# Swapping side chains on a minibinder for an archaeal AsnC/Lrp domain

A methionine lies midway along a β-strand at the binding site of this target, the ligand-binding domain of an archaeal AsnC/Lrp transcription regulator. All structures and binding effects here were computed, and none was measured.

Target: MAEAYVLINCDLGTEDGVIKELKSISGVSEVKGVFGVYDVIAKVNAPSESDIKKVIAKIRSMSSIKSSLTMMVIEGQGD

Starting 88-residue binder: SSSSSDSAFFREKLRELQEKAKEAQKKAEHLDKKEKEEVVKDLKKEFQKVAEEGNFSDEEERIIEGFLLVAAILIMEGKSFNIKIDPQ

The two are predicted to dock like this:
Amino acid sequence: MAEAYVLINCDLGTEDGVIKELKSISGVSEVKGVFGVYDVIAKVNAPSESDIKKVIAKIRSMSSIKSSLTMMVIEGQGD
Amino acid sequence: SSSSSDSAFFREKLRELQEKAKEAQKKAEHLDKKEKEEVVKDLKKEFQKVAEEGNFSDEEERIIEGFLLVAAILIMEGKSFNIKIDPQ
Repeated sequence: MAEAYVLINCDLGTEDGVIKELKSISGVSEVKGVFGVYDVIAKVNAPSESDIKKVIAKIRSMSSIKSSLTMMVIEGQGD
Repeated sequence: SSSSSDSAFFREKLRELQEKAKEAQKKAEHLDKKEKEEVVKDLKKEFQKVAEEGNFSDEEERIIEGFLLVAAILIMEGKSFNIKIDPQ
């Protein structure tokens, strides 16, 4: 399983709706609001990195999202 | 006039932060939740120091903050991991 975190900024006051919609997307395993520079963080799990990219594309299609940043988790080796 | 922000400098500082996050994960590995929270708090201070010293762009600062957030989550979960920020 591949894993990534998507860091999301959304329109003011839309956080609850964005969270609910994100939870409905296949491959999004956790969603929560955060404080600071970002508004919402979504954990994505999928069988492969290419499958993660498909989930991210679906997230990016949401109209209330202003911007996003994806961070891939690399497990095991530090090389 | 200035050259563009040097991405090599930013990548060097990200590498430094990755090493700090790895050290924090190792330190926190067998600690309880309260102690892990203290490790994360210290790591946050280290990240803030690097961000303040670097004169990074807004985009670069957002990347640093995002990295800290993900590192903190993974430390609290007790996962053994590496976080690499590679070109997408």

The binder began with its third helix across the target's sheet and a short strand beside the target's Met71. Each step altered the parent, meaning the best design up to that point. Swaps always refer to binder residues.

## Step 1

Glu65→Leu + Phe67→Leu + Asn82→Val left predicted binding about level, so the parent stayed. The new helix leucines met the same target residues as before, Val37 and Met71 respectively. Strand position 82 hydrogen-bonded to target Ile74 through its backbone, which valine could do equally well.

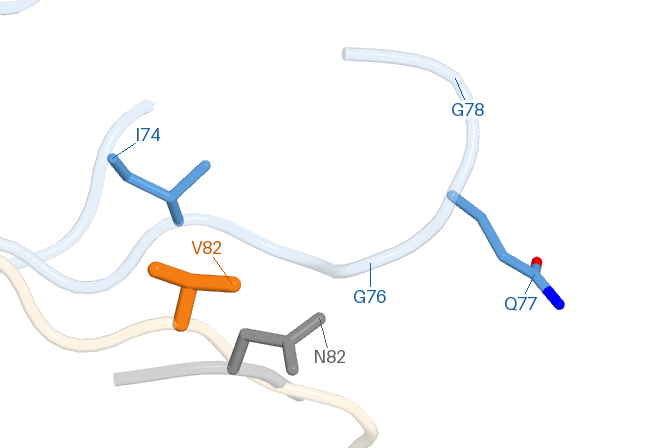
Asn82→Val near target Ile74 and Gln77, with the old side chain gray, the new one orange and target residues blue. Dashes in these pictures mark polar contacts in a single prediction; the discussion ignores those that don't recur across predictions.

## Step 2

Phe67→Leu + Asp86→Val was predicted to be helpful and became the parent. Leu67 still touched target Met71. Just past the binder's strand, Asp86 had lacked a steady partner, whereas Val86 formed a backbone hydrogen bond with target Thr70 and rested against Thr70 and Met72. Valine favors extended backbones, so it plausibly lengthened the strand pairing, although it was not tested alone.

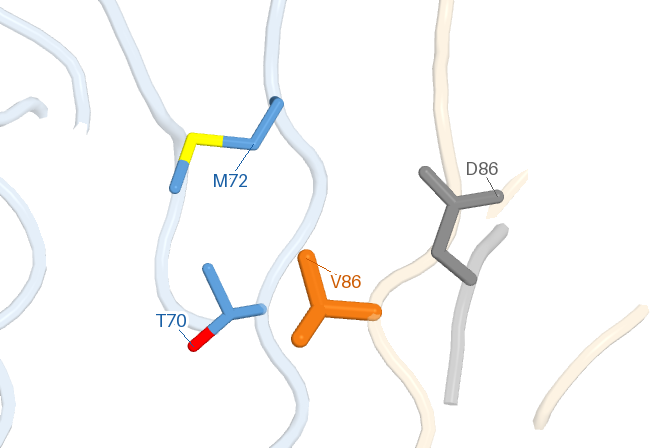
Asp86→Val beside target Thr70 and Met72, with the old binder laid onto the new pose.

## Step 3

With Leu69→Thr + Leu74→Phe + Phe81→Ile, the modelled interaction got much weaker, and the swaps were dropped. Helix position 69 traded target Ile41 for Leu7, Phe74 kept target Tyr5 but lost Val73, and Ile81 in the loop found no lasting contact. The binder's Val70 and Ile73 also left Tyr5, suggesting that the helix sat less snugly.

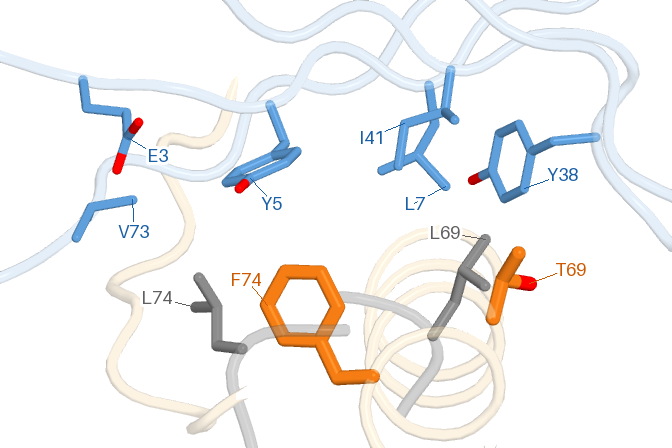
Leu69→Thr and Leu74→Phe among target Tyr5, Leu7, Ile41 and Val73.

## Step 4

Arg62→His + Asn82→Val was predicted to be harmless but no better, and the parent remained. On the helix, histidine gave up arginine's hydrogen bond to target Asn9 and its packing against Tyr38, while retaining Val37 and the backbone bond to Tyr38. Val82 again preserved the strand pairing.

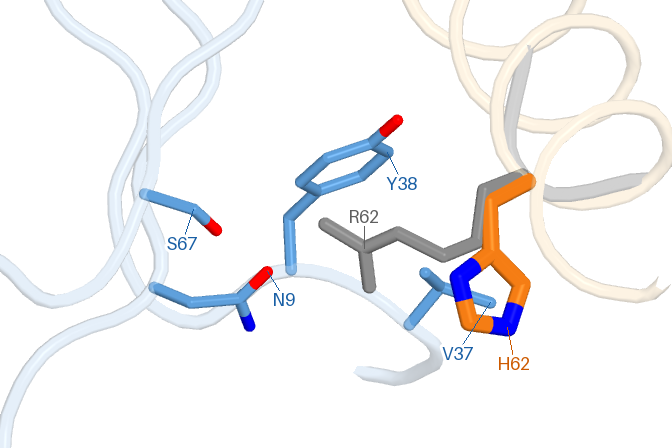
Arg62→His near target Asn9, Val37, Tyr38 and Ser67.

## Step 5

Ala8→Pro + Glu65→Gln + Glu77→Lys + Gln88→Asn came out ahead in the prediction, and all four were carried forward. On the helix, Glu77 had faced the like-charged target Glu30. Lysine turned that repulsion into a salt bridge, the likeliest source of the gain, despite lying near target Lys43. Gln65 stayed on target Val37, terminal Asn88 only grazed the target, and Pro8 had no steady contact.

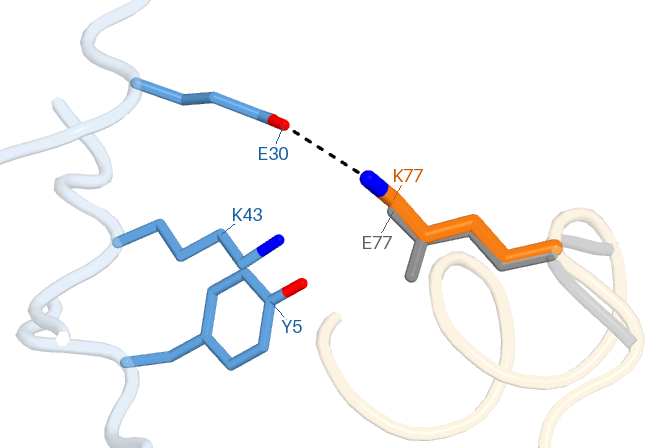
Glu77→Lys with target Tyr5, Glu30 and Lys43.

## Step 6

Leu74→Val + Ile83→Leu was expected to give a weaker binder and was set aside. Leu74 had leaned on target Tyr5 and Val73, but the shorter valine hardly reached Tyr5. Strand position 83 shifted from target Met71 to Val73. Either change could have loosened the nonpolar packing.

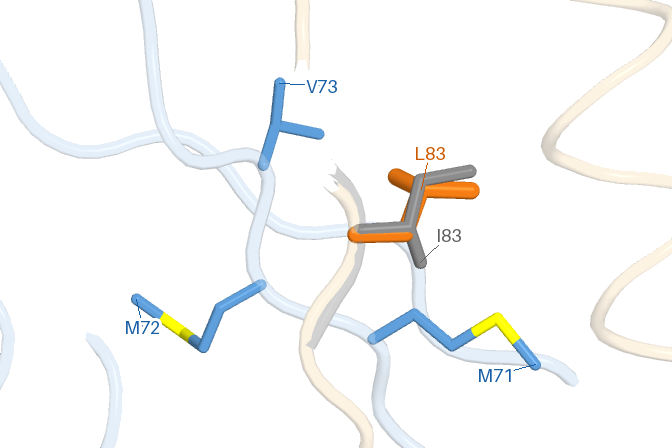
Ile83→Leu beside target Met71, Met72 and Val73.

## Step 7

Gln65→Asn + Ser80→Lys + Asn82→His made little predicted difference and was not kept. Asn65 still met target Val37, and loop position 80 merely brushed target Glu75 and Gly76 with either side chain. His82 reproduced asparagine's backbone bond and packing with target Ile74.

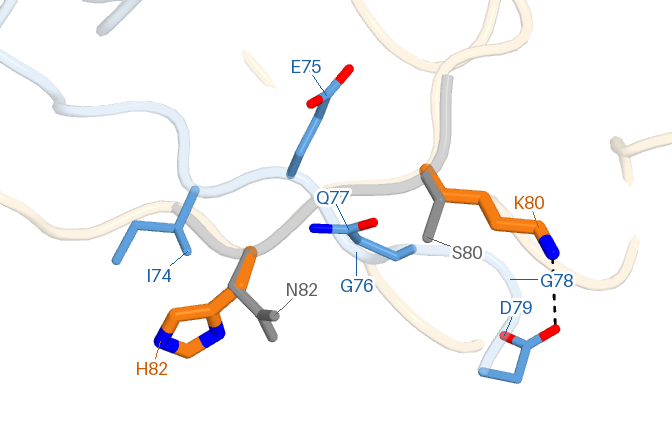
Asn82→His and Ser80→Lys along the target stretch from Ile74 to Asp79.

## Step 8

The modelled interaction got stronger with Phe81→Lys + Asn82→Ala + Ile85→Pro, which became the parent. Phe81 had only skimmed the target. Lys81 formed a salt bridge with target Glu3 and lay against Val73, probably a good use of its charged tip and nonpolar stem. Ala82 kept the backbone bond to target Ile74, and Pro85 kept the contact with Met71. No swap's share was isolated.

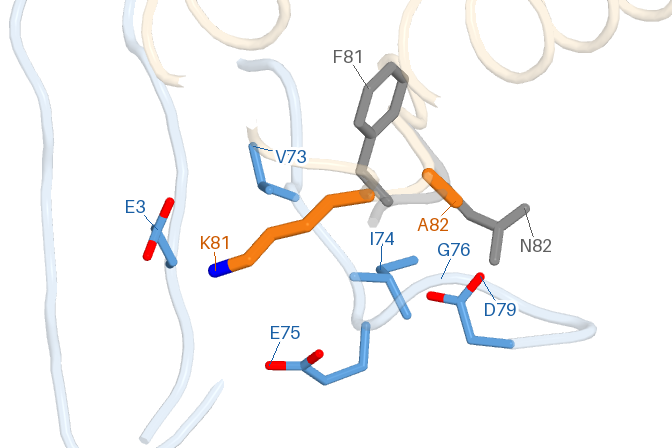
Asn82→Ala and Phe81→Lys near target Glu3, Val73 and Ile74.

## Step 9

Leu69→Ile + Ile73→Tyr + Ile83→Leu finished level in the prediction, leaving the parent in place. Ile69 held target Leu7 and Val34 but exchanged Ile41 for Tyr38, while Leu83 stayed on Met71. On the helix, Tyr73 retained target Tyr5 and Ile41, reached Lys32 and hydrogen-bonded to Glu30. The binder's Lys77 lost its bridge to that glutamate, perhaps offsetting the gain.

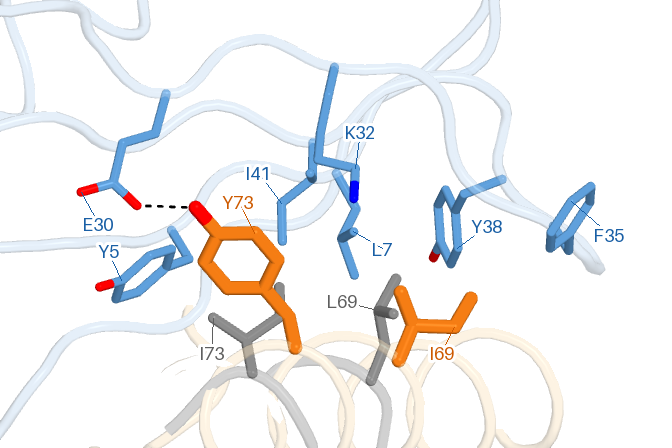
Leu69→Ile and Ile73→Tyr among target Tyr5, Leu7, Glu30, Tyr38 and Ile41.

## Step 10

Glu35→Gly + Leu69→Ile + Leu74→Ala + Pro85→Ala fell far behind in the prediction and was discarded. Ile69 lost target Val34 and Ile41 while picking up Tyr38, Ala74 lost leucine's light touch on Tyr5 and Val73, and Ala85 stayed on Met71. Position 35 had no steady target contact, but glycine may have destabilized the binder's second helix.

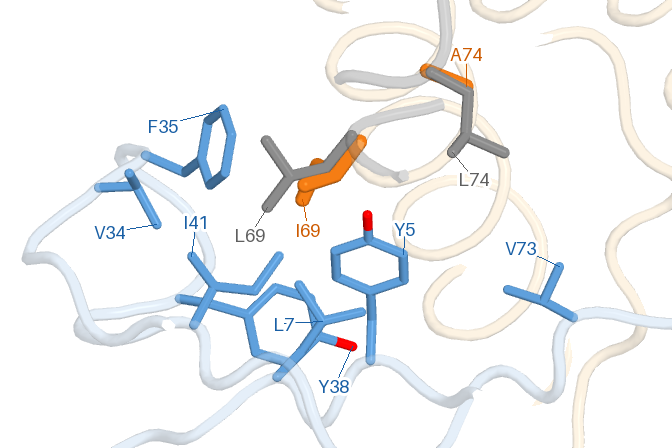
Leu69→Ile and Leu74→Ala near target Tyr5, Leu7, Val34, Ile41 and Val73.

## Step 11

Ile73→Tyr + Ile83→Leu was predicted to be neutral and was not adopted. Tyr73 added its hydrogen bond to target Glu30, while Leu83 made only glancing contacts around Met71. The binder's Lys77 kept its bridge this time, so that loss alone seems not to explain step 9.

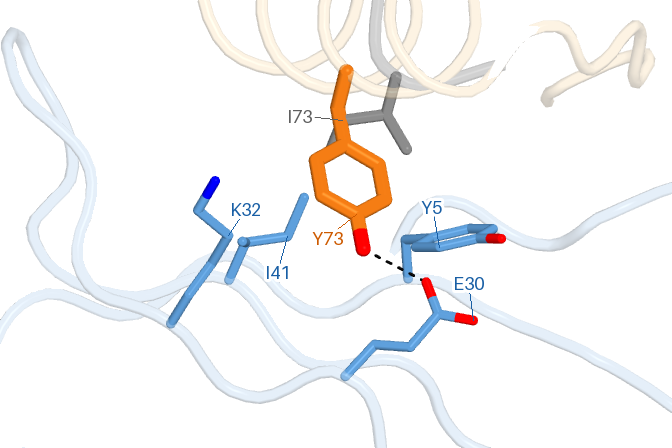
Ile73→Tyr with target Tyr5, Glu30, Lys32 and Ile41.

## Step 12

A much weaker binder was expected from Arg62→Lys + Leu74→Trp + Val86→Leu, so the parent stood. Lys62 kept only the backbone bond to target Tyr38, losing arginine's hydrogen bonds to Asn9 and Ser67 and its packing. Leu86 matched valine's contacts. Trp74 packed against target Tyr5 and Val73 and hydrogen-bonded to Tyr5, but its bulk may have shifted the helix: the binder's Ile73 left Tyr5, and Val70 left Met71.

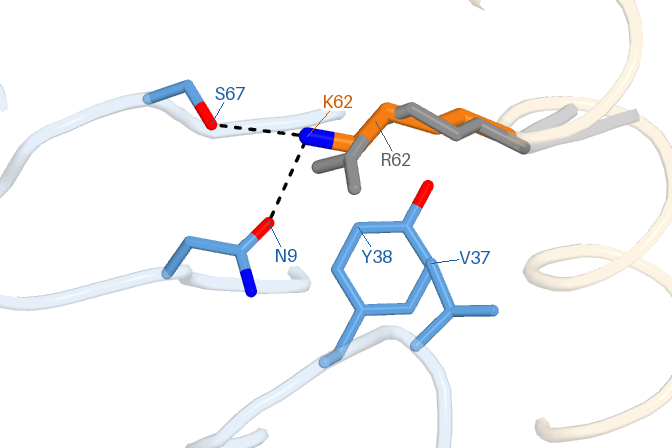
Arg62→Lys near target Asn9, Val37, Tyr38 and Ser67.

## Step 13

Predicted binding hardly moved with Arg11→Gln + Ile73→Tyr, and neither swap was retained. Position 11, on the first helix, had no steady target contact. Tyr73 again bonded to target Glu30 as the binder's Lys77 lost its bridge there. The extra hydrogen bond had brought no net benefit in any combination.

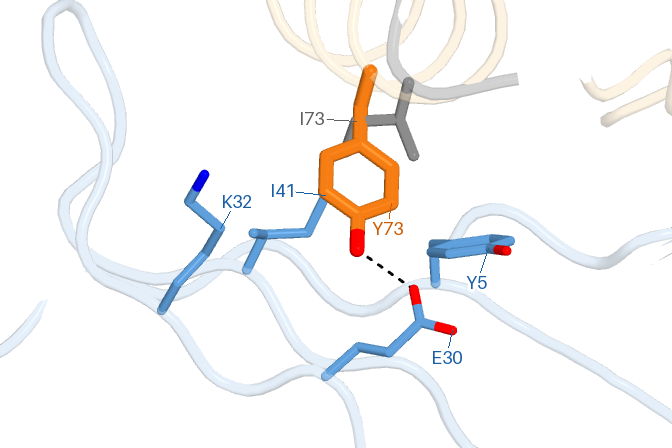
Ile73→Tyr beside target Tyr5, Glu30, Lys32 and Ile41.

## Step 14

Arg62→Asp + Leu69→Lys + Ile83→Lys was predicted to be very harmful and was dropped. The variant could not be placed reliably, so its contacts were unknown. It reversed the charge of the arginine that had bonded to target Asn9 and Ser67, and put lysines where nonpolar side chains had covered target Leu7, Val34, Ile41 and Met71. Burying those charges would probably be costly.

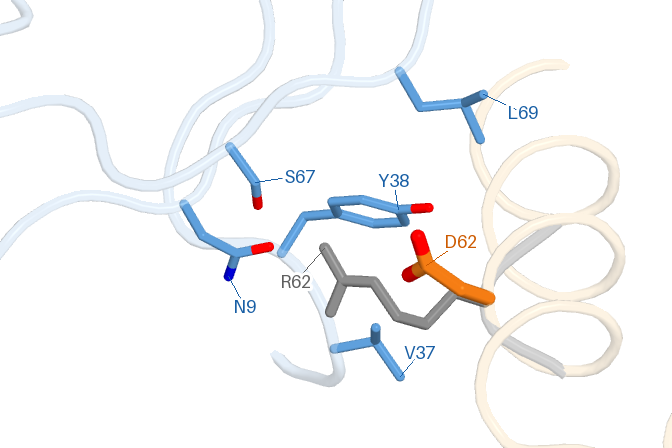
Arg62→Asp near target Asn9, Tyr38 and Ser67, with the variant laid onto the earlier design's pose.

## Step 15

Leu69→His + Ile83→Met + Lys84→Glu greatly weakened the modelled interaction and was not kept. His69 touched target Leu7 and Val34 but lost Ile41, and the binder's Val70 lost Leu7. A polar ring may suit this greasy patch poorly. On the strand, Met83 and Glu84 preserved the old contacts, though the added negative charge could also have mattered near the target's acidic tail.

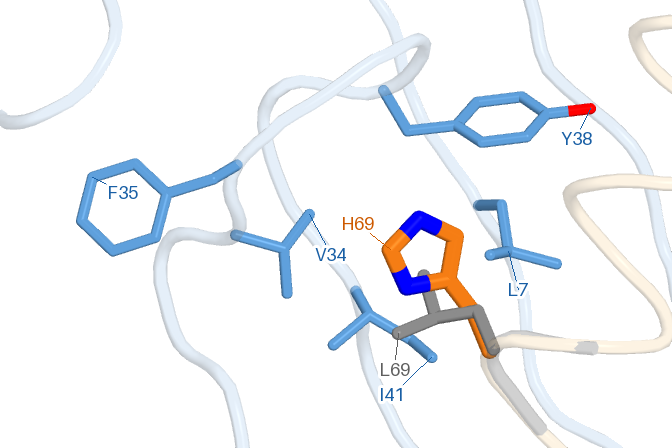
Leu69→His among target Leu7, Val34, Phe35, Tyr38 and Ile41.

## Step 16

Glu19→Lys + Ile83→Leu was predicted to be harmless, with no gain to displace the parent. Position 19 had no steady target contact. Leu83 reached both target Met71 and Val73, while the binder's Lys81 lost its bridge to Glu3. This tolerance of Leu83 pointed toward Val74 as the trouble in step 6, though the parent had since changed.

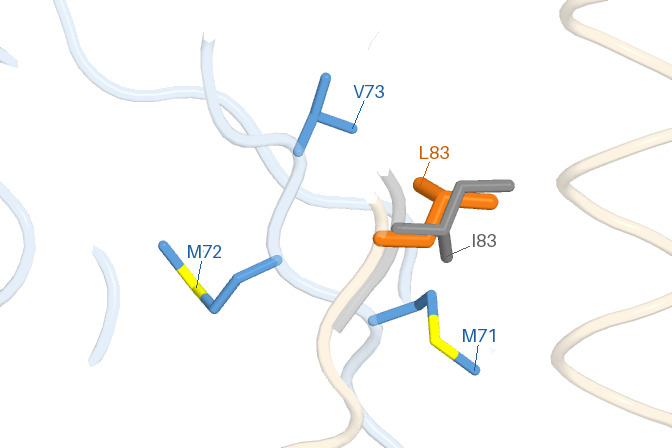
Ile83→Leu against target Met71, Met72 and Val73.

## Step 17

Leu74→Phe + Ala82→Trp + Lys84→Asn came out far behind in the prediction and was discarded. Phe74 pressed more fully on target Tyr5 and Val73, Trp82 added packing with Ile74, Gly76 and Gln77, and Asn84 kept the backbone bond to Met72. These contacts did not explain the decline. One clue was that the binder's Ile73 left target Tyr5, as it had whenever position 74 was aromatic.

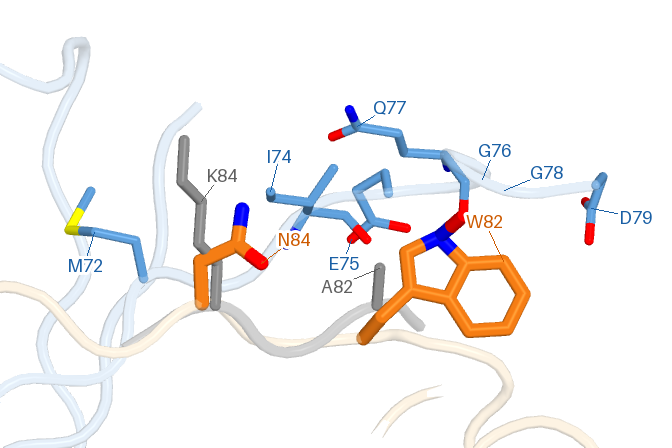
Ala82→Trp and Lys84→Asn along target Met72, Ile74, Gly76 and Gln77.

## The final design

The best design was the parent from step 8, which carried the swaps of steps 2, 5 and 8. It had a confidently modelled interface and was predicted to bind far better than the start.

Final binder: SSSSSDSPFFREKLRELQEKAKEAQKKAEHLDKKEKEEVVKDLKKEFQKVAEEGNFSDEEERIIQGLLLVAAILIMKGKSKAIKPVPN

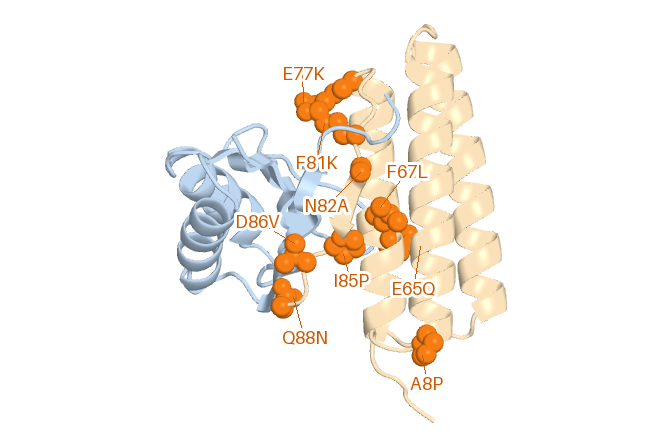
The final complex, with the target pale blue, the binder pale orange and side chains that differ from the start as orange spheres.

## What this target wants

The predictions favor a nonpolar helix face, with binder Leu69, Val70 and Ile73 covering target Tyr5, Leu7, Val34, Ile41 and Met71. Alongside it, they favor a strand whose positions 82, 84 and 86 pair through the backbone with target Ile74, Met72 and Thr70. Position 82 accepted varied side chains, while nonpolar residues at 83 and 85 covered Met71, and valine suited 86.

At the rim, the favored designs placed lysines at binder positions 77 and 81, facing target Glu30 and Glu3. Arg62 supplied hydrogen bonds to target Asn9 and Ser67, although histidine was tolerated there.

The predictions argue against polar or charged residues at binder position 69, lysine or aspartate at 62, and replacing Leu74 with anything smaller or aromatic. Variants that gave up Lys84 also fell far behind. Each of these swaps came with others, so the warnings are inferences from recurring patterns.